# Fitting a helical minibinder to a Solanum NB-ARC domain

An apolar patch bordered by charged side chains and exposed backbone poses a double problem: a binder must cover the hydrocarbon without stranding the polar groups around it. Such a site, on an NB-ARC domain-containing protein from Solanum, was the target of a three-helix minibinder.

Target sequence: MKKLTGGTKELDVPSIFGMPGLGKTTLAMKVYNNPSIVGHFDVKVWCDVSQSYNRRTLLVEIFKQATNDNSEIKEDVDIADKLQKALKGKRYLIMLHDIWEVEAWEDLGLCFPNGEYGSRVMVTTRIEQVATHLQHCGELILLDF

Starting binder: QEFERLQAAIRLAALFFGFPDGEEIMEEFRRKFRRRNGNPSSDEIFDEIFDEIFDEVIDEFFSQ

Predicted structure:
Amino acid sequence: MKKLTGGTKELDVPSIFGMPGLGKTTLAMKVYNNPSIVGHFDVKVWCDVSQSYNRRTLLVEIFKQATNDNSEIKEDVDIADKLQKALKGKRYLIMLHDIWEVEAWEDLGLCFPNGEYGSRVMVTTRIEQVATHLQHCGELILLDF
Amino acid sequence: QEFERLQAAIRLAALFFGFPDGEEIMEEFRRKFRRRNGNPSSDEIFDEIFDEIFDEVIDEFFSQ
């Protein structure tokens, strides 16, 4: 069996669009937990972005998972800068589950460095407008069963 | 159907490794699945066989 090598190393943002109940979460979790994928990435984060979006709260959550550090983070800390520095130089996989508006994606995306290590940010959404926007950032996978 | 969901999973896995499609990977999955089709099993074991073949195929193409 010939192994595939030389894949894209630039930061890529694949996305999944589908209605609730079509297995979007199950699909994302199956791939996220696959042993070869677990071993491929230095850092893995799963973040639910649904109803309670707050930019800082989400960035703190992502930072805690990326660093395995649950220490309290004071309000005056520039969390976006800390997260960017924590991800720099690493092959990371960040799953942003259930994004409901384009602004939420744009607010978070500024913190994800593109160091050409093969990092991936994956977004799931049930909102067509978000999916259409994300199609400009990476491949969109449609669940239409 | 299960194969449509599987195809999406393979495509997503391929994208994580930086490849734009998963047709070669899907073809290998179908080959392995056909080899086992002559020994049917219960529905529960059937789902486990899908998961096992998926993990095996991803490992064959992408493990280091």

Every structure and every verdict on binding came from computation, and none was checked by experiment. Residues after the word "target" belong to the target, while swaps always refer to the binder. Each mutant was compared with the parent, the best design up to that point.

At the outset, binder helix 1 ran from target F145 across a patch formed by target V31, I37, L93 and M122. The following loop met target residues L4 to T8, and helix 3 passed target K30 and N34.

## The apolar patch and its rim

L12M+F17M was predicted to stabilize the complex. Binder L12 had touched target P14, V31, M122 and I141; methionine kept V31 and M122 and reached target I16 and A28 in place of the others. Binder M17 retained only target H40 from the phenylalanine's contacts with S36, I37 and H40. Flexible, unbranched chains may have followed this uneven surface more easily, although neither swap was tested alone. This mutant became the parent.

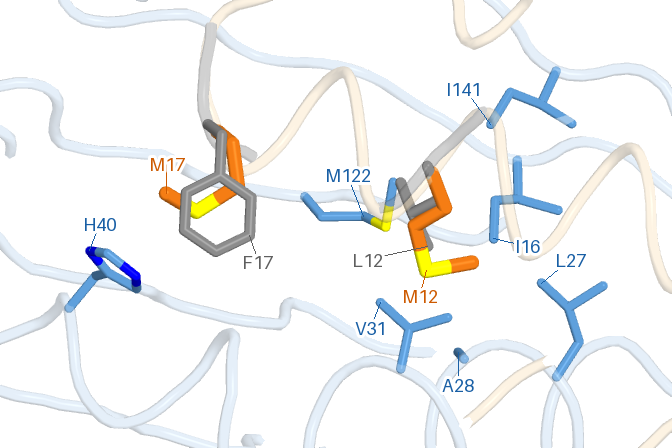
L12M+F17M, with old side chains in gray, new ones in orange and target residues, including I16, A28, V31 and H40, in blue. The close-ups each come from a single predicted structure, whose polar contacts are dashed; the text counts only contacts that most of the models share.

With F16Y+E24Q, the modelled interface deteriorated severely, and no reliable binding arrangement emerged. Binder F16 had rested among target V31, I37, L93, M95 and M122, whereas binder E24 only grazed target L4. Burying a hydroxyl among apolar side chains was the likelier cause, but the pairing and the uncertain structure left this unproven. The parent was kept.

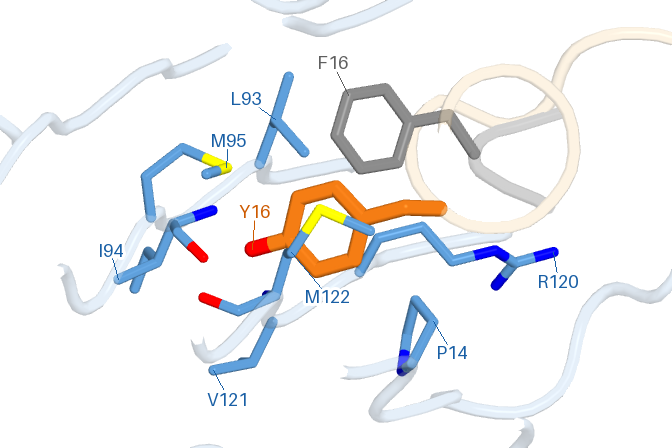
F16Y, laid onto the parent's pose, near target L93, M95, R120 and M122.

F19L+S63Y was strongly disfavored by the calculation, which could not place the binder with any assurance. In the parent, binder F19 lay along target L4, T5, G6 and G7, and binder S63 hydrogen-bonded to target K3. Both swaps thus altered the grip on the same stretch. Leucine may have covered it less well than a flat ring, or tyrosine may have crowded it. Neither was retained.

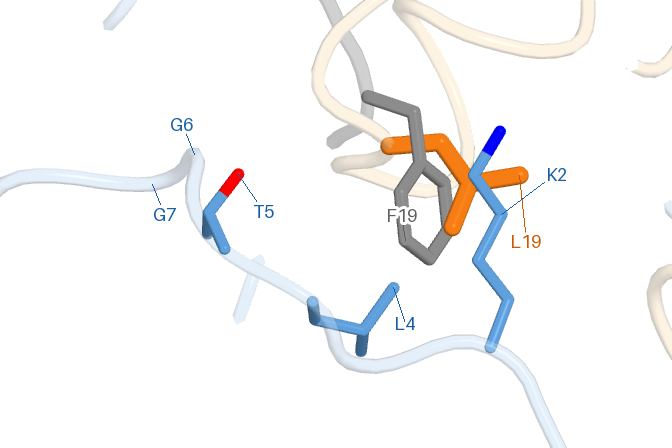
F19L beside target L4, T5, G6 and G7.

Predicted affinity fell with F54H. Binder F54 had leaned on target K30, but the smaller, more polar histidine met target S36 as the whole binder shifted. The backbone hydrogen bonds from binder F16 to target R120 and from binder G18 to target T8 disappeared. The phenyl ring apparently helped keep the binder in register, and it stayed.

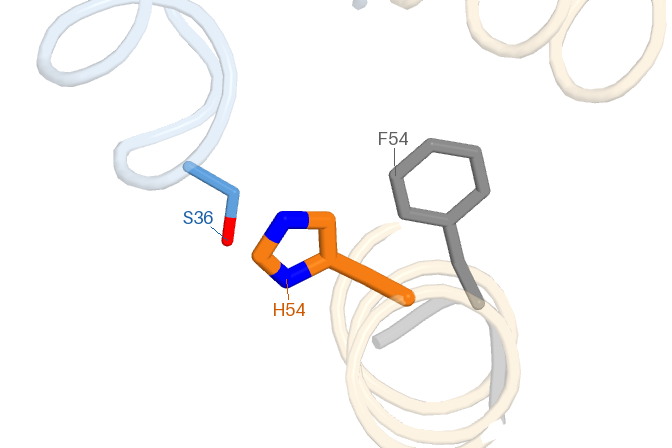
F54H near target S36, with the old binder laid onto the new pose.

Computed binding went up with F16I+I58M. Binder I16 gave up the ring's contacts with target V31 and M95, added target F41, and kept target I37, L93 and M122 along with the backbone bond to R120. Binder M58 extended its predecessor's contact with target I37 to N34, while binder F54 settled against target V31 and N34. A compact residue at 16 may have let its neighbors seat better, though this mutant could not apportion the credit. Both swaps entered the parent.

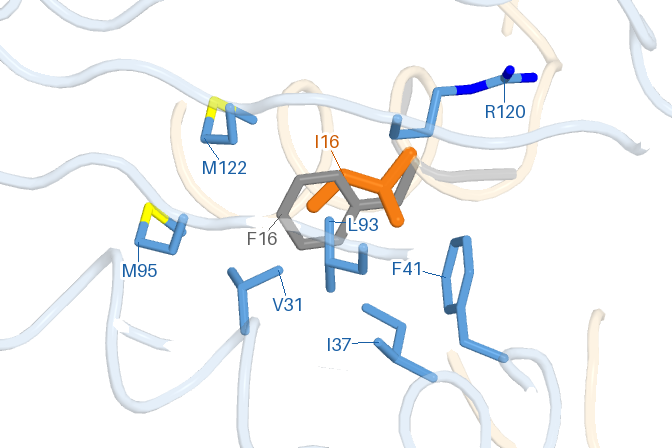
F16I among target V31, I37, F41, L93, M95 and M122.

## The loop and the target's N-terminal segment

E4L+F62G was predicted to destabilize the complex. Leucine touched target F145 just as glutamate had, but glycine at 62 abandoned the phenylalanine's contact with target L4. Binder F19 also came away from target L4, T5 and G7. Losing an apolar side chain, and putting glycine into a helix, plausibly loosened this region, although E4L could have contributed. The pair was dropped.

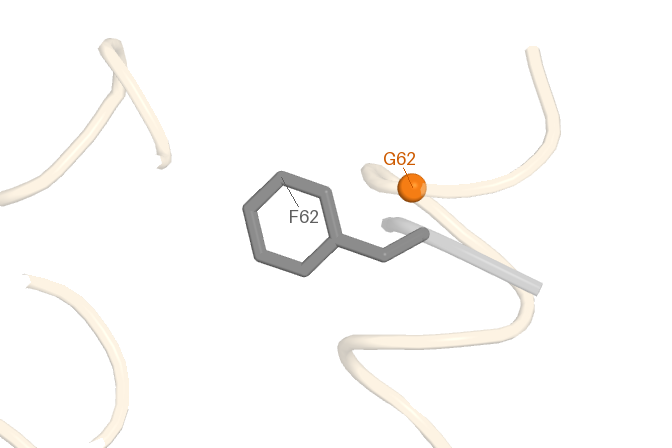
F62G, with the old binder laid onto the new pose and no target residue near enough to draw.

For G18Q+F54L, predicted affinity fell steeply. Binder G18 had made a backbone-to-backbone hydrogen bond with target T8. Glutamine instead bonded to the backbone of target G118 and S119 and lay against target R120, while binder I16 lost its own bond to R120. Leucine at 54 only brushed target K30 and N34, where phenylalanine had covered V31 and N34. The new polar contacts evidently did not repay these losses, and the parent stood.

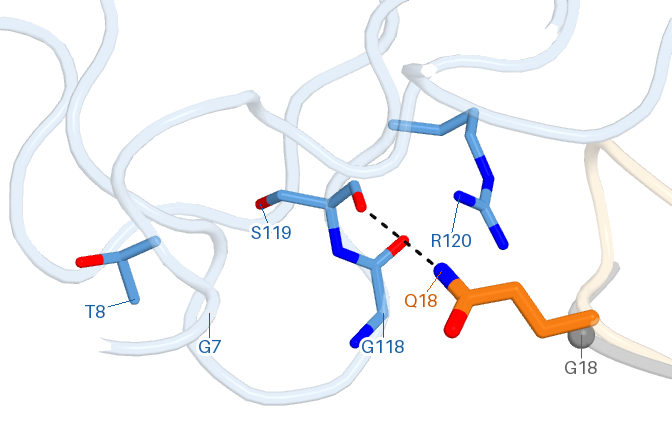
G18Q with target T8, G118, S119 and R120.

G18K alone also made the modelled interface much worse. Lysine forfeited the bond to target T8 and brought a positive charge close to target R120, and binder F19 left target L4, T5 and G7. Repulsion probably added to the cost, but neutral glutamine had accompanied a similar disruption. The loop therefore seemed to need glycine's small size or backbone freedom, and G18 remained.

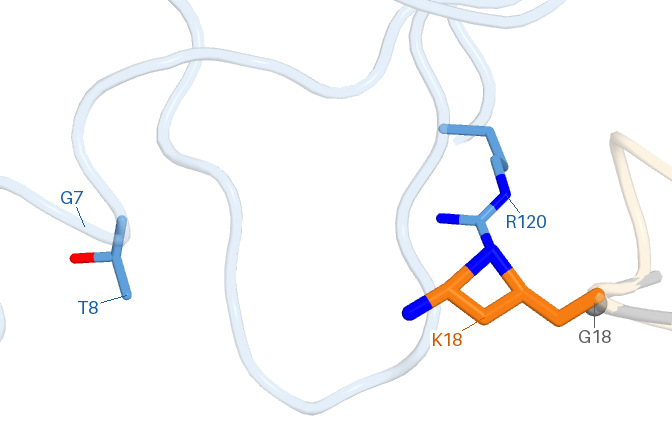
G18K near target G7, T8 and R120.

## Helix 1 along the target surface

The calculation favored R5Y. Binder R5 had touched only target F145. Tyrosine preserved that contact, added packing against target G23 and L27, and hydrogen-bonded to the backbone of both. A rigid aromatic ring probably filled this largely apolar corner better than a mobile, charged chain. The swap was carried into the parent.

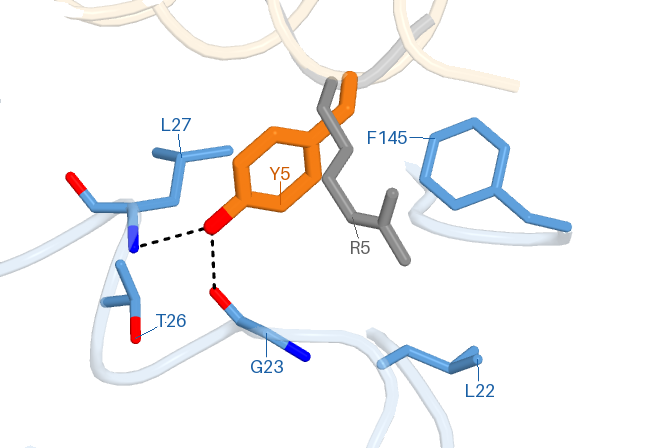
R5Y beside target G23, L27 and F145.

Computed binding went down sharply with the reversion I16F. The ring regained target V31 and M95 but gave up the isoleucine's packing on target F41 and R120. Binder M12 lost target P14 and S15, and binder A9 lost target L27, suggesting that the bulkier residue displaced helix 1. This isolated swap supported isoleucine at 16, at least in this background, and it was kept.

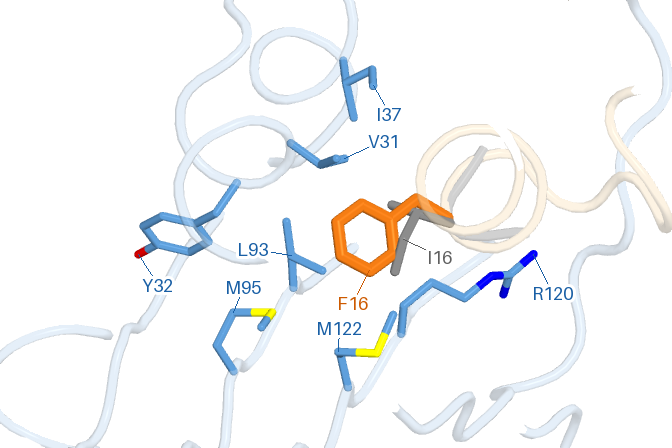
I16F among target V31, I37, L93, M95 and M122.

A9M+F50R left predicted affinity essentially unchanged. Methionine kept the alanine's contact with target L27 and extended to target K30. Arginine surrendered the phenylalanine's packing on K30 and merely skimmed target T26, while the salt bridge between binder D51 and target K30 was lost. Gains and losses may have cancelled, or both positions may have been tolerant. The parent was not replaced.

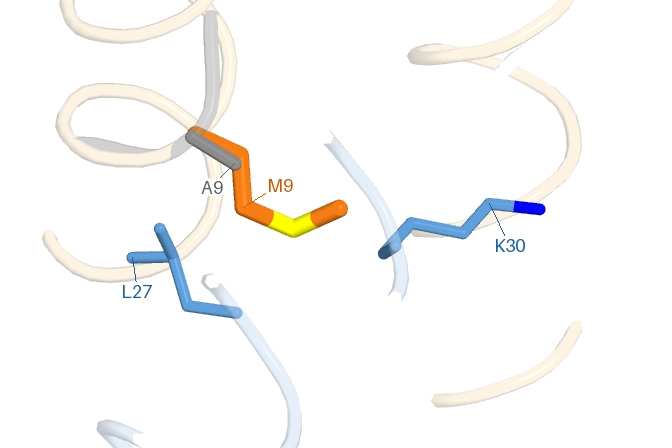
A9M beside target L27 and K30.

The modelled interface deteriorated with Y5E+F50R. Glutamate held on to target F145 but lost the tyrosine's packing and hydrogen bonds at target G23 and L27. Binder R50 found no lasting partner. Since F50R had been tolerated alongside A9M, replacing the ring with a carboxylate was the more probable cause. Neither swap was adopted.

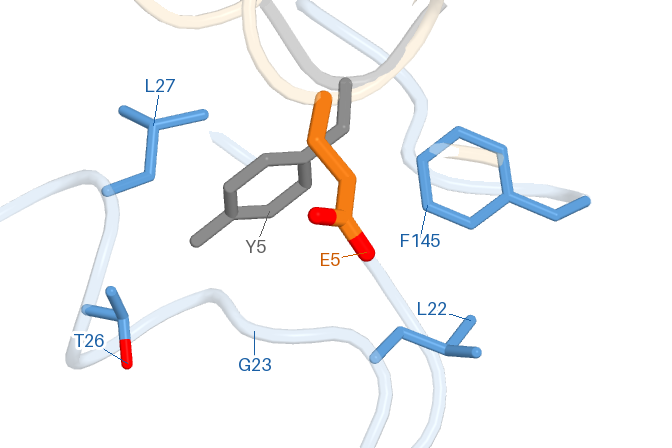
Y5E near target G23, L27 and F145.

Y5E+A8V was predicted to destabilize the complex greatly. Binder E5 touched target L27 and F145 but not G23. Valine pressed against target L27, I141 and L143, which alanine had only grazed, while binder M12 slipped from target P14 and S15. The branched side chain may have wedged helix 1 out of position, compounding the loss of the ring. The parent was retained.

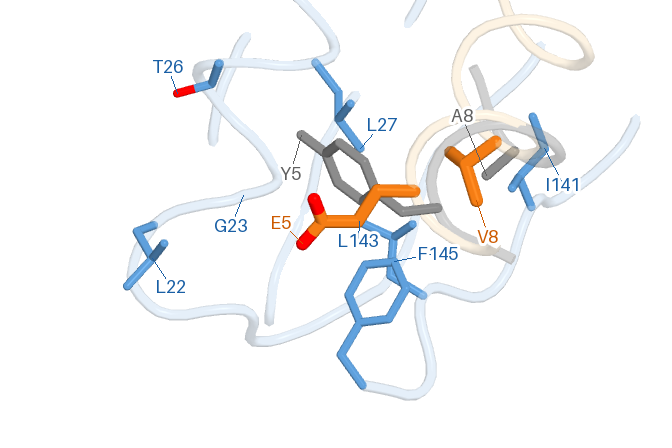
Y5E+A8V with target G23, L27, I141, L143 and F145.

Y5E+L15A was likewise heavily disfavored by the calculation. Glutamate made only glancing contact with target G23, L27 and L143. Alanine kept the leucine's contact with target P14 and its backbone bond to target R120, but no longer reached target E139. Further along, binder G18 lost its bond to target T8. Helix 1 seemed to have been weakened at both ends, and the mutant was discarded.

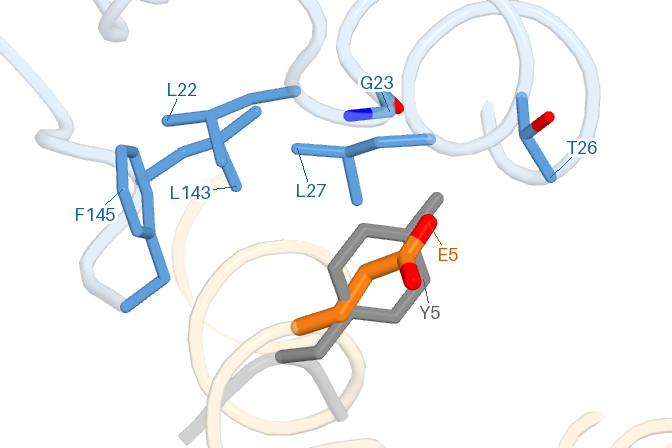
Y5E with target G23, L27, L143 and F145.

## Along the borders of the interface

S63G made no appreciable difference to computed binding. Serine had hydrogen-bonded to target K3, whereas glycine only brushed target K3 and S36. A bond at an exposed chain end competes with water and was probably worth little. The parent kept its serine.

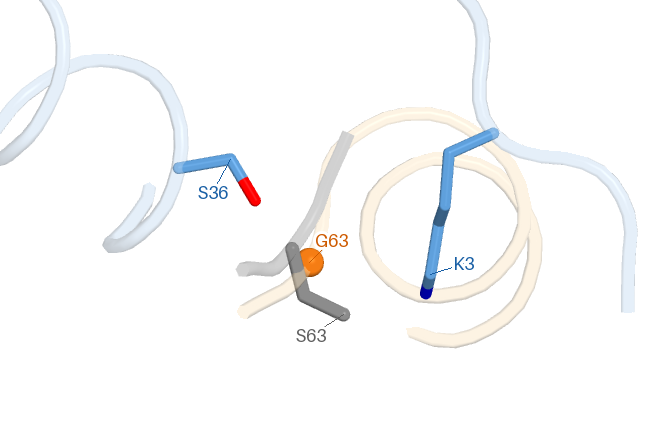
S63G near target K3 and S36.

Predicted affinity dropped markedly with A13K+E60Q. Binder A13 had sat lightly against target V31 and I37; lysine packed on target N34 and I37 and hydrogen-bonded to N34. Binder Q60 lacked the glutamate's backbone bond to target K3, and binder F54 lost target V31. A long, charged chain may have intruded where helices 1 and 3 shared the surface, though the two effects were not separated. Both swaps were rejected.

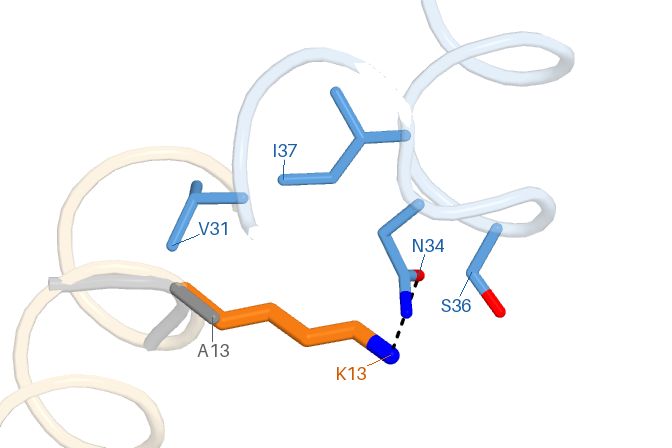
A13K with target V31, N34, S36 and I37.

On its own, L15A sent computed binding far down. Alanine again kept target P14 and the backbone bond to R120 while losing target E139. Binder Y5 also lost target G23, and binder I16 lost target I37. The local change looked too small to explain so large a penalty, so leucine probably braced the whole helix. It stayed in the parent.

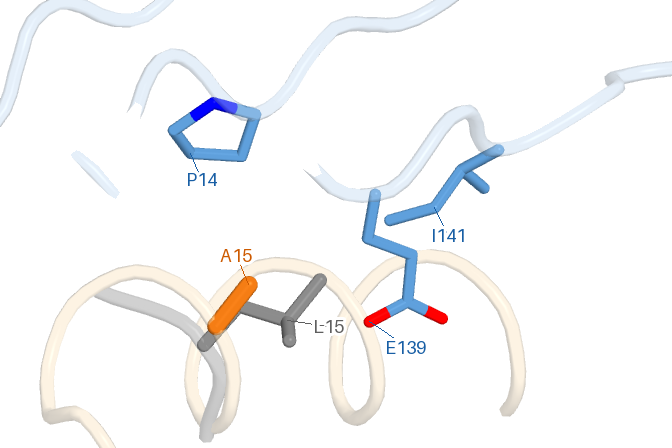
L15A beside target P14, E139 and I141.

With Y5F, the modelled interface held roughly steady. Phenylalanine gave up the hydrogen bonds to the backbone of target G23 and L27, yet packed on target G23, T26, L27 and F145. The benefit at position 5 therefore appeared to come mainly from the ring rather than the hydroxyl. Tyrosine was retained.

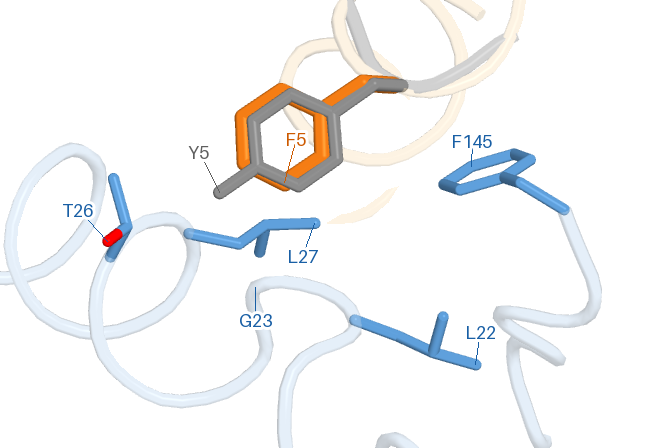
Y5F with target G23, T26, L27 and F145.

## What the site asked of a binder

The best design carried R5Y+L12M+F16I+F17M+I58M. Its interface was modelled with confidence, and its predicted binding was far better than that of the starting binder.

Final binder: QEFEYLQAAIRMAALIMGFPDGEEIMEEFRRKFRRRNGNPSSDEIFDEIFDEIFDEVMDEFFSQ

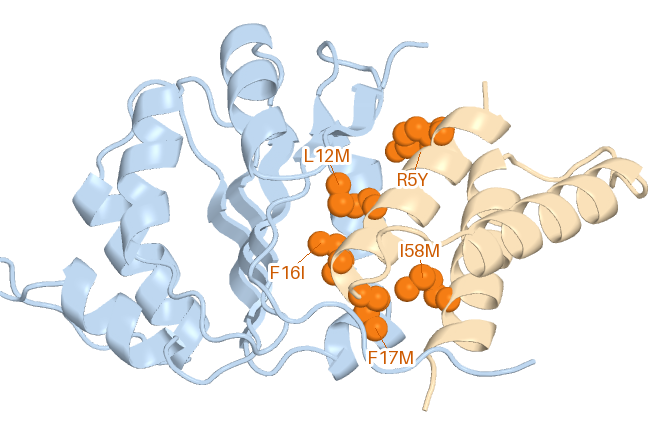
The final complex, with the target in pale blue, the binder in pale orange and the side chains that differ from the start as orange spheres.

The predictions favored a closely fitted, mostly apolar helix 1. They called for an aromatic ring at binder position 5 against target G23, L27 and F145, leucine at 15 beside target P14 and E139, and isoleucine rather than phenylalanine at 16 among target I37, F41, L93 and M122. Methionines at binder positions 12, 17 and 58 belonged to favored mutants, although their separate contributions were unresolved.

Around this core, the calculations preferred glycine at binder position 18, bonding to the backbone of target T8, and phenylalanine at 54 over target V31 and N34. Paired swaps gave weaker support for keeping binder F19 and F62 against target L4, and for small residues at 8 and 13.

The changes to avoid, by these predictions, were a long side chain at binder position 18, truncation at 15, histidine at 54, bulk at 16 and probably a carboxylate at 5. Side-chain hydrogen bonds at the margins counted for less than packing that kept the binder seated.